# Interface edits in a minibinder against isopentenyl-diphosphate Delta-isomerase

The target was isopentenyl-diphosphate Delta-isomerase from Candidatus Gottesmanbacteria, or possibly one domain of it. The site comprised a β-strand with neighbouring helices and loops.

Target sequence: MSKFHNLSGERKLQLLVLCDRQGHPLGTATRQECHQGEGKTHLAFIAFIVNSRKEILLTQRGRYKSLWPLYWDASTISHILPGETVEQAANRRGKEELGVDAQFQKIGSFFYTAKYLNRAENEYCYVLITKTDTAIDPNPKEIAQYKMITINNLKQDIKLHPNKYTPWLRIALNKI

Starting 69-residue binder: MEEEKYDLILSISFNGKDYELRILRSESYEEALAKLEELKKKISSEEEGIYDVFRSIFLDYWRERRRRR

Here is the predicted structure of the unmutated complex.
């Protein structure tokens, strides 16, 4: 099985959009700067593809991710790049990771910061959804595994096995 | 000095409400658990998923802290 890897190019130097706790843009910094030390708050998104049977597409993070390896995550999650709207960012990543020409719609947001052990996250995270039965074409270089699961079964499995799922997925589910 | 250093800082802002858990390196399990239990009282049952995030990260932190002693 191909290993997951991040976007091509130098992701450490990739510019992210800095923001306050309410998501108001404050400038830019590199991904590396945003995740070093106490970190810097920056814009991100988490997006859900839901089909007509009320199933959510989940993706599994790769084994070699520095944070939360092998955890199950939403359909696509990433950072917002300078010059993008949040919808543009979600649509871009949906195409890149899943081969989907979806139109994601913003349904909410939350702020999340965590610093413990060797982990640091500081994100203002938009939540988006698209409802479609369109077949996906997962990029094998980015997606090792994926599955469809109903919202009810997901919430139940989270109660039984919370360590299978990323924290931001569990927060974002409260918007849907 | 050690009492001023946080080992865990976790904040979630959701639906206009702010939730935070901060655990000092100097705090005992009992002191830290008391903070988590106070936080639980602030989070409505309809937002149980938010509390569950705090609890799972808290337990993960304490499991790793014990392994490093």
């Amino acid at each position: 099985m191909s290993k997951f890897h991040n976007l091509s190019g130098e992701r450490k130097l990739q510019l992210l959009v800095l923001c306050d706790r309410q998501g108001h843009p404050l400038g830019t910094a590199t991904r590396q700067e945003c995740h070093q030390g106490e970190g810097k708050t920056h814009l991100a998104f988490i997006a859900f593809i839901v089909n007509s049977r009320k199933e959510i597409l989940l993706t599994q993070r790769g084994r070699y991710k520095s944070l939360w390896p092998l955890y199950w995550d939403a359909s696509t999650i990433s950072h917002i790049l300078p010059g993008e709207t949040v919808e543009q960012a979600a649509n871009r990543r949906g195409k890149e990771e899943l081969g989907v020409d979806a139109q994601f719609q913003k349904i909410g947001s939350f702020f999340y910061t965590a610093k413990y052990l060797n982990r640091a996250e500081n994100e203002y995270c938009y939540v988006l959804i698209t409802k479609t039965d369109t077949a996906i074409d997962p990029n094998p270089k980015e997606i090792a595994q994926y599955k469809m699961i109903t919202i009810n079964n997901l919430k139940q499995d989270i109660k039984l096995h919370p360590n299978k799922y990323t924290p931001w997925l569990r927060i974002a589910l409260n918007k849907i | 000095m050690e009492e001023e250093k946080y080992d865990l800082i976790l904040s979630i802002s959701f639906n206009g409400k702010d939730y935070e858990l901060r655990i000092l390196r100097s705090e005992s399990y009992e002191e830290a658990l008391a903070k988590l239990e106070e936080l639980k009282k602030k989070i409505s049952s309809e937002e149980e998923g938010i509390y569950d995030v705090f609890r799972s990260i808290f337990l993960d932190y304490w499991r790793e802290r014990r392994r490093r002693r």

No binder was made or assayed; all structures and binding effects were predicted.

Initially, binder I9, S11 and S13 formed backbone hydrogen bonds with target K115, T113 and F111, pairing the two strands. The binder's second helix lay against target Y116, P167, R170 and I171. Each mutant was built on, and compared with, the current lead (the best design so far).

## 1. F14V + Y61W

F14V + Y61W was a large loss for predicted binding. Binder F14, at the end of the first strand, had rested against target I171, N174 and K175, whereas valine met F110 instead. Binder W61 found no stable partner. Losing the ring at position 14 was a plausible cause, although neither edit was made alone.

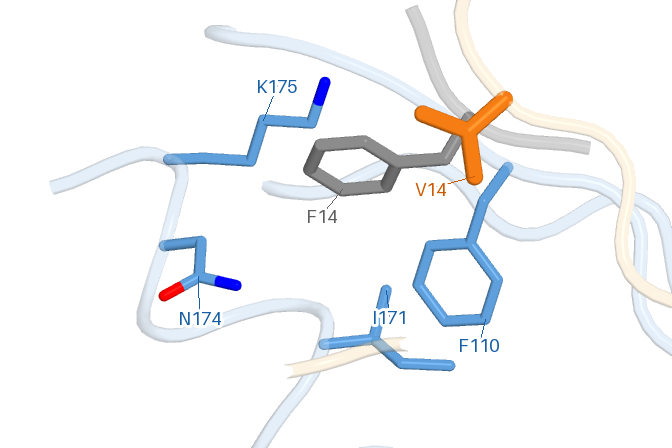
F14V, with the old side chain in gray, the new in orange and target F110, I171, N174 and K175 in blue. In every panel, a dashed line is a polar contact in that particular model; only those that persist from model to model count as bonds in the text.

## 2. I12E + F14Q

For I12E + F14Q, computed affinity worsened sharply. Both binder strand residues had covered target I171, and the mutant could not be placed reliably. Charged or polar groups probably suited this hydrophobic patch poorly.

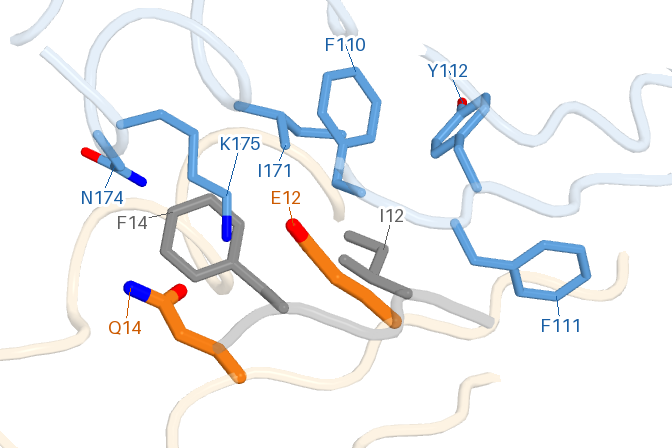
I12E + F14Q near target F110, F111, Y112, I171, N174 and K175.

## 3. I9Y + V53I

With I9Y + V53I, modelled binding weakened. Binder Y9 kept the backbone bond to target K115 and added packing on T113. In the binder's second helix, position 53 exchanged target R170 for P167 while retaining I171. The contacts did not clearly explain the decline.

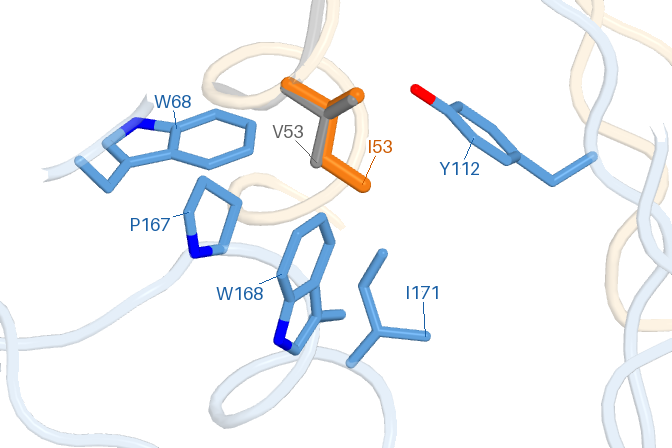
V53I near target Y112, P167 and I171, with the old binder laid onto the new pose.

## 4. G49N

G49N produced essentially no change in predicted binding. The glycine, early in the binder's second helix, had grazed target N174, and asparagine only brushed R170 and N174, suggesting a peripheral position with room for a side chain.

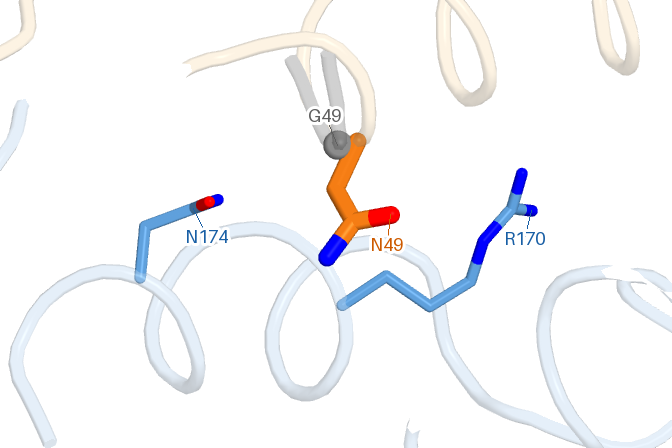
G49N beside target R170 and N174.

## 5. I57Q

Following I57Q, the binder was predicted to bind much more weakly. This helix isoleucine had packed against target Y116 and P167. Glutamine instead met target W68 and hydrogen-bonded to Y112, which lost its contact with binder L10. The polar bond apparently could not replace the hydrophobic packing.

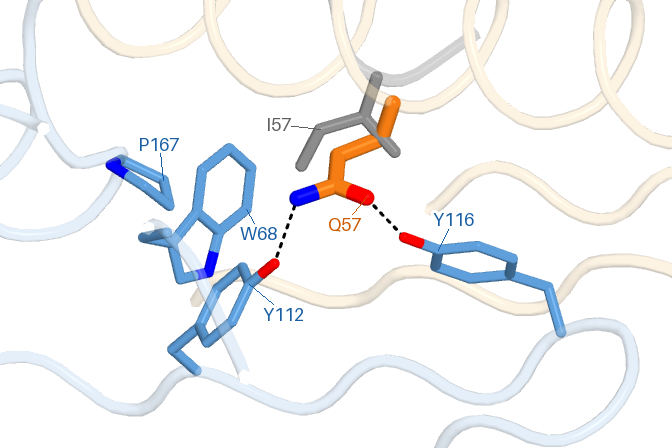
I57Q among target W68, Y112, Y116 and P167.

## 6. E48M

The computed effect of E48M on binding was unfavorable. The glutamate, on the binder's second helix, had lightly touched target K159, while methionine made no lasting contact. Attraction between the opposite charges may have helped even without a salt bridge.

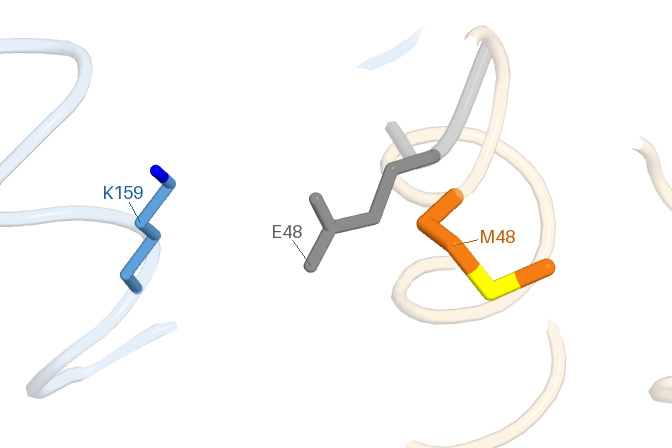
E48M near target K159.

## 7. L10V

L10V was a gain for predicted binding. On the binder's paired strand, leucine had contacted target Y112 and A114, and valine kept only A114. Binder I57 also lost target P167. The contacts did not explain the gain, though β-branched valine favors strand geometry and may have steadied the pairing. This mutant replaced the starting design as the current lead.

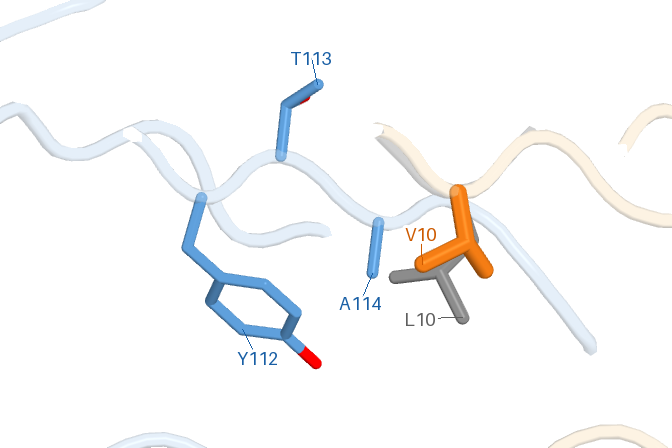
L10V against target Y112, T113 and A114.

## 8. I12V + D60T

For I12V + D60T, expected affinity worsened. Shortening binder strand residue 12 preserved contact with target I171 but gave up Y112. On the binder helix, neutral threonine could not maintain the D60 salt bridge to target R119. Either loss could have been responsible.

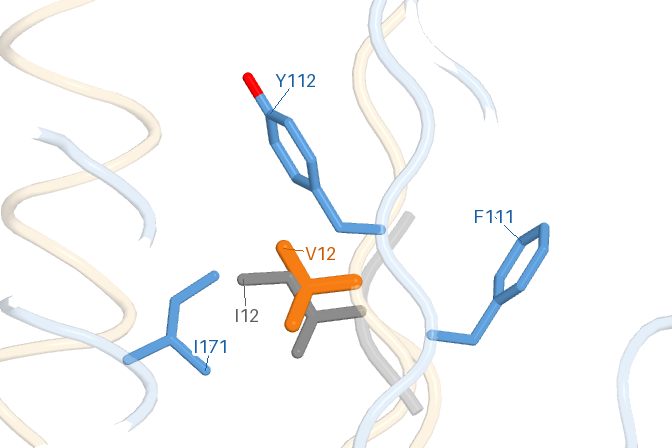
I12V beside target F111, Y112 and I171.

## 9. D7K + Y61G

With D7K + Y61G, predicted binding weakened. Both binder positions only skirted the target's K115–L117 stretch, before and after, so contacts explained little. Glycine may have destabilized the binder helix, or lysine may have been repelled by target K115.

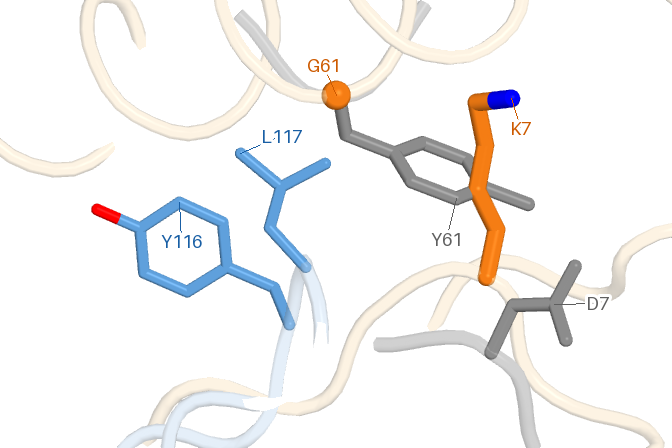
D7K + Y61G near target Y116 and L117.

## 10. S11V + D60W

S11V + D60W produced a large decrease in computed binding. Binder V11 retained the backbone bond to target T113 and added packing there. Binder W60 lay against target W68 and Y116, abandoning the R119 salt bridge. The added nonpolar contact seemingly failed to offset the lost charge pair or displaced packing nearby.

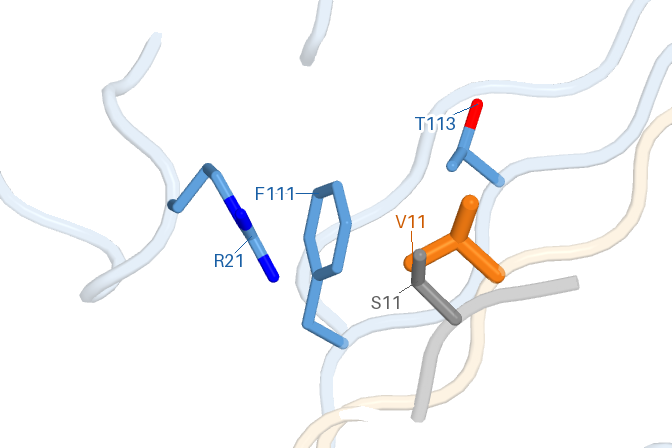
S11V near target R21, F111 and T113.

## 11. S11E + F14Y

Following S11E + F14Y, the binder was expected to bind about as strongly as before. Binder E11 kept its strand pairing and gained a salt bridge to target R21, without net benefit to the mutant. Binder Y14 still covered target I171, N174 and K175, consistent with a preference for an aromatic ring. Neither edit was kept.

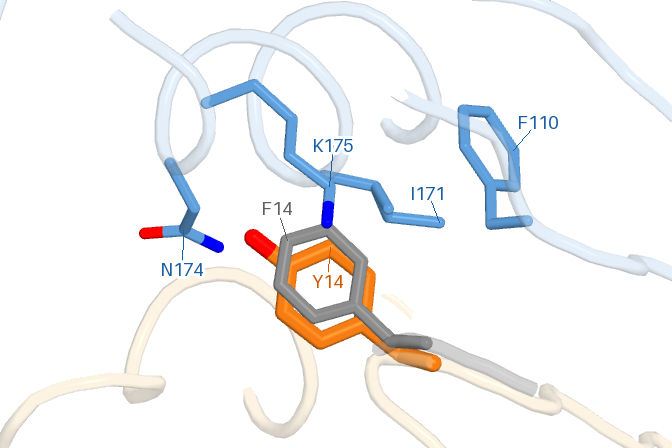
F14Y among target F110, I171, N174 and K175.

## 12. S13R + D60Y

The modelled effect of S13R + D60Y was strongly unfavorable. Binder R13 stayed paired with target F111 but lost serine's hydrogen bond to target R21, whose positive charge may have repelled it. Binder Y60 traded the salt bridge with target R119 for packing on W68 and Y71 and a hydrogen bond to the W68 backbone.

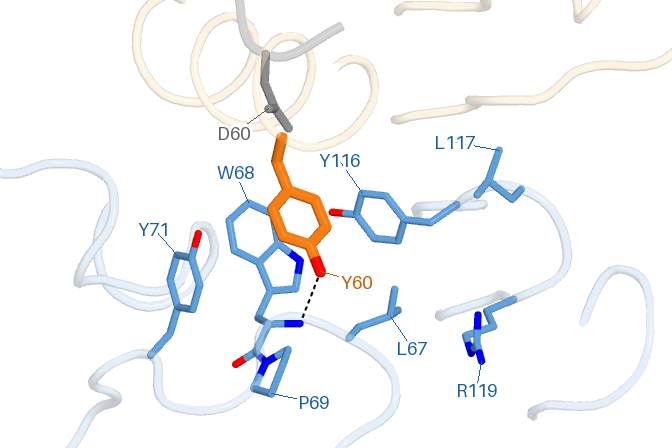
D60Y near target W68, Y71, Y116 and R119.

## 13. S13P + I57V

S13P + I57V was a severe loss for predicted binding. Binder S13 had bonded to target F111 and R21, and binder I57 had rested on target Y116; the mutant yielded no dependable bound structure. Proline lacks a backbone amide hydrogen and probably disrupted strand pairing, although valine may have contributed.

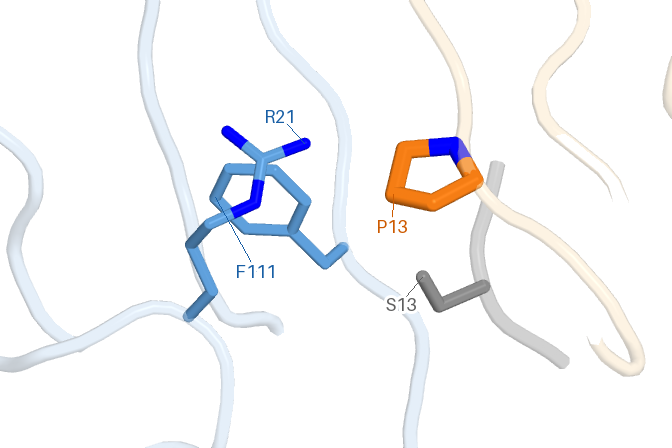
S13P beside target R21 and F111.

## 14. S11D + V53K

For S11D + V53K, computed affinity worsened. Binder D11 preserved the backbone bond to target T113. Binder K53 left target R170 and extended past Y112, P167 and I171 to a salt bridge with E121, while binder I12 lost I171. Fitting a long, charged side chain into nonpolar surroundings may have cost more than the bridge returned.

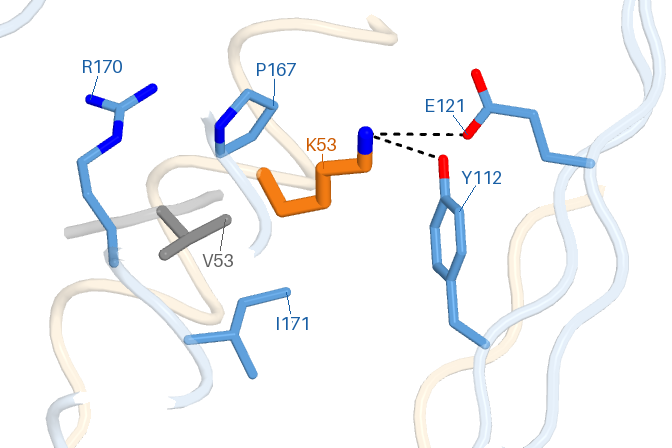
V53K among target Y112, E121, P167, R170 and I171.

## 15. S26D + D52S

With S26D + D52S, predicted binding improved. Binder helix residue D52 had only grazed target K159 and R170, whereas serine hydrogen-bonded to R170 through backbone and side chain. Binder E48 also settled against target K159, and binder V53 against target Y112 and P167. Binder loop position 26 had no stable target contact either way, so the visible changes centred on the helix, but the edits were not separated. Both were carried into the current lead.

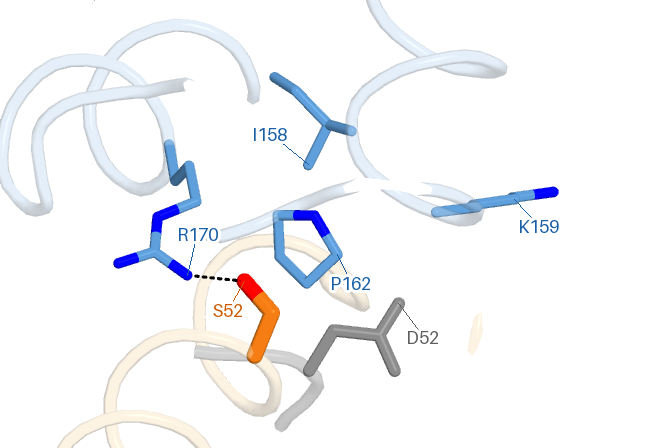
D52S near target I158, K159, P162 and R170.

## 16. N15Q + E46D

N15Q + E46D left modelled binding about unchanged. Binder Q15 lost the hydrogen bond to target K175, position 46 remained at the fringe of target N174, and binder D18 lost its salt bridge to target R21. Those polar contacts appeared dispensable. Neither loop edit was retained.

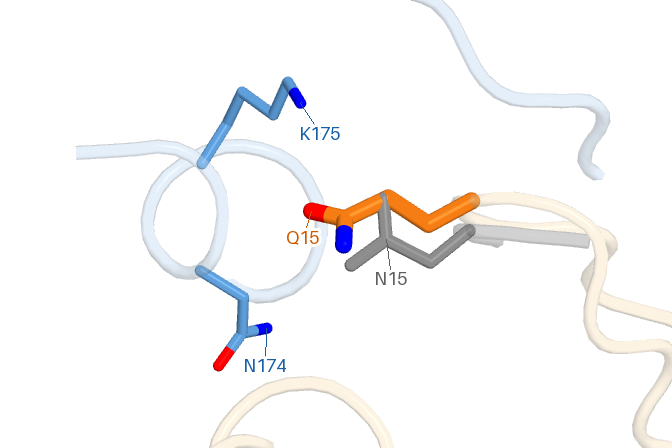
N15Q beside target N174 and K175.

## 17. I9V + S56T

Following I9V + S56T, predicted binding was about as strong as before. Binder V9 kept the backbone bond to target K115. Binder helix residue T56 still hydrogen-bonded to target R170, exchanging a bond to N163 for packing on P162. These conservative edits were not carried forward.

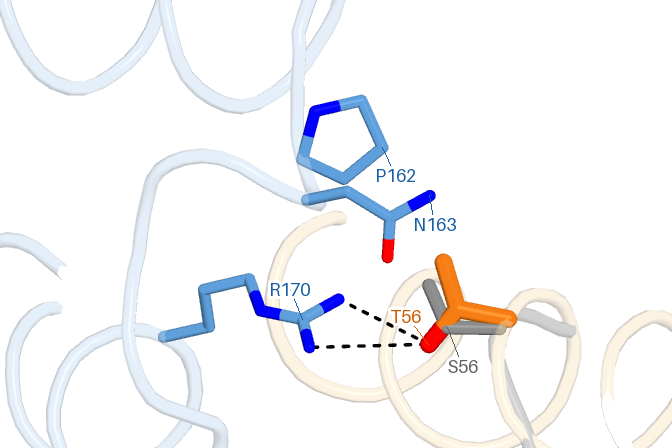
S56T near target P162, N163 and R170.

## 18. E47I + I50Q

The computed effect of E47I + I50Q was unfavorable. Binder loop position 47 only brushed target N174 in either form. On the helix, binder Q50 kept packing against target I171 and added hydrogen bonds to its backbone and to N174, while binder I12 lost target Y112. A nonpolar neighbour may have suited I171 better.

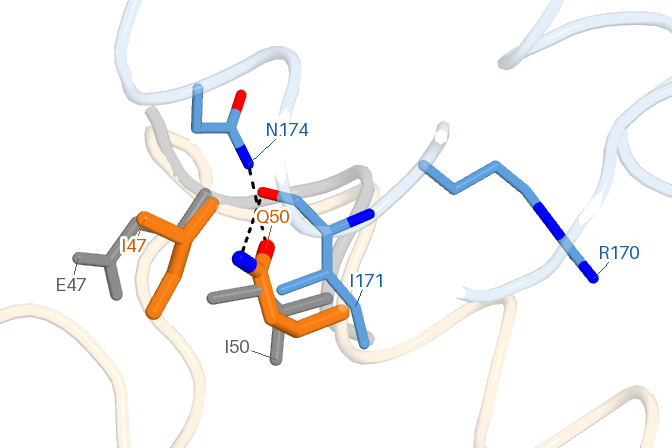
E47I + I50Q near target R170, I171 and N174.

## Final design and target preferences

The best design carried L10V + S26D + D52S and was predicted to bind far better than the start.

Final sequence: MEEEKYDLIVSISFNGKDYELRILRDESYEEALAKLEELKKKISSEEEGIYSVFRSIFLDYWRERRRRR

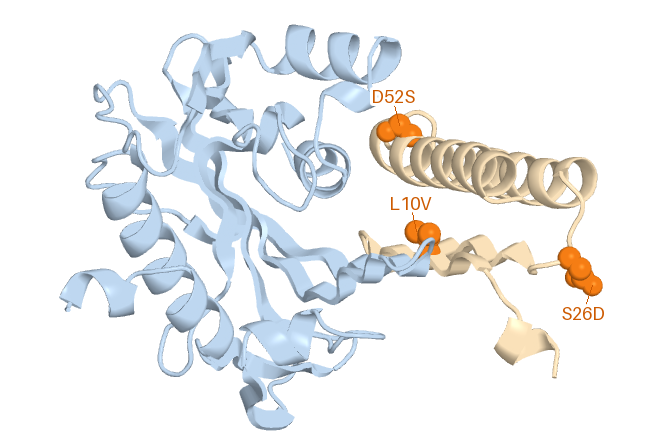
The final complex, with the target pale blue, the binder pale orange and side chains differing from the start as orange spheres.

The predictions favored a binder strand paired through positions 9, 11 and 13 with target K115, T113 and F111, bearing valine at 10 and serine at 13. Around target I171, they favored hydrophobic cover from binder I12, I50, V53 and an aromatic residue at 14, with binder I57 covering target Y116. Preferred polar partners were small hydroxyl side chains at binder 52 and 56 for target R170, and acids at binder 48 and 60 near target K159 and R119, although the R119 salt bridge was not evident in the final model.

The predictions disfavored proline in the paired strand, polar replacements at binder 12, 14, 50, 53 or 57, and bulky aromatics at 60. Only the preferences at 10, 48 and 57 rested on single edits; the others were inferred from pairs.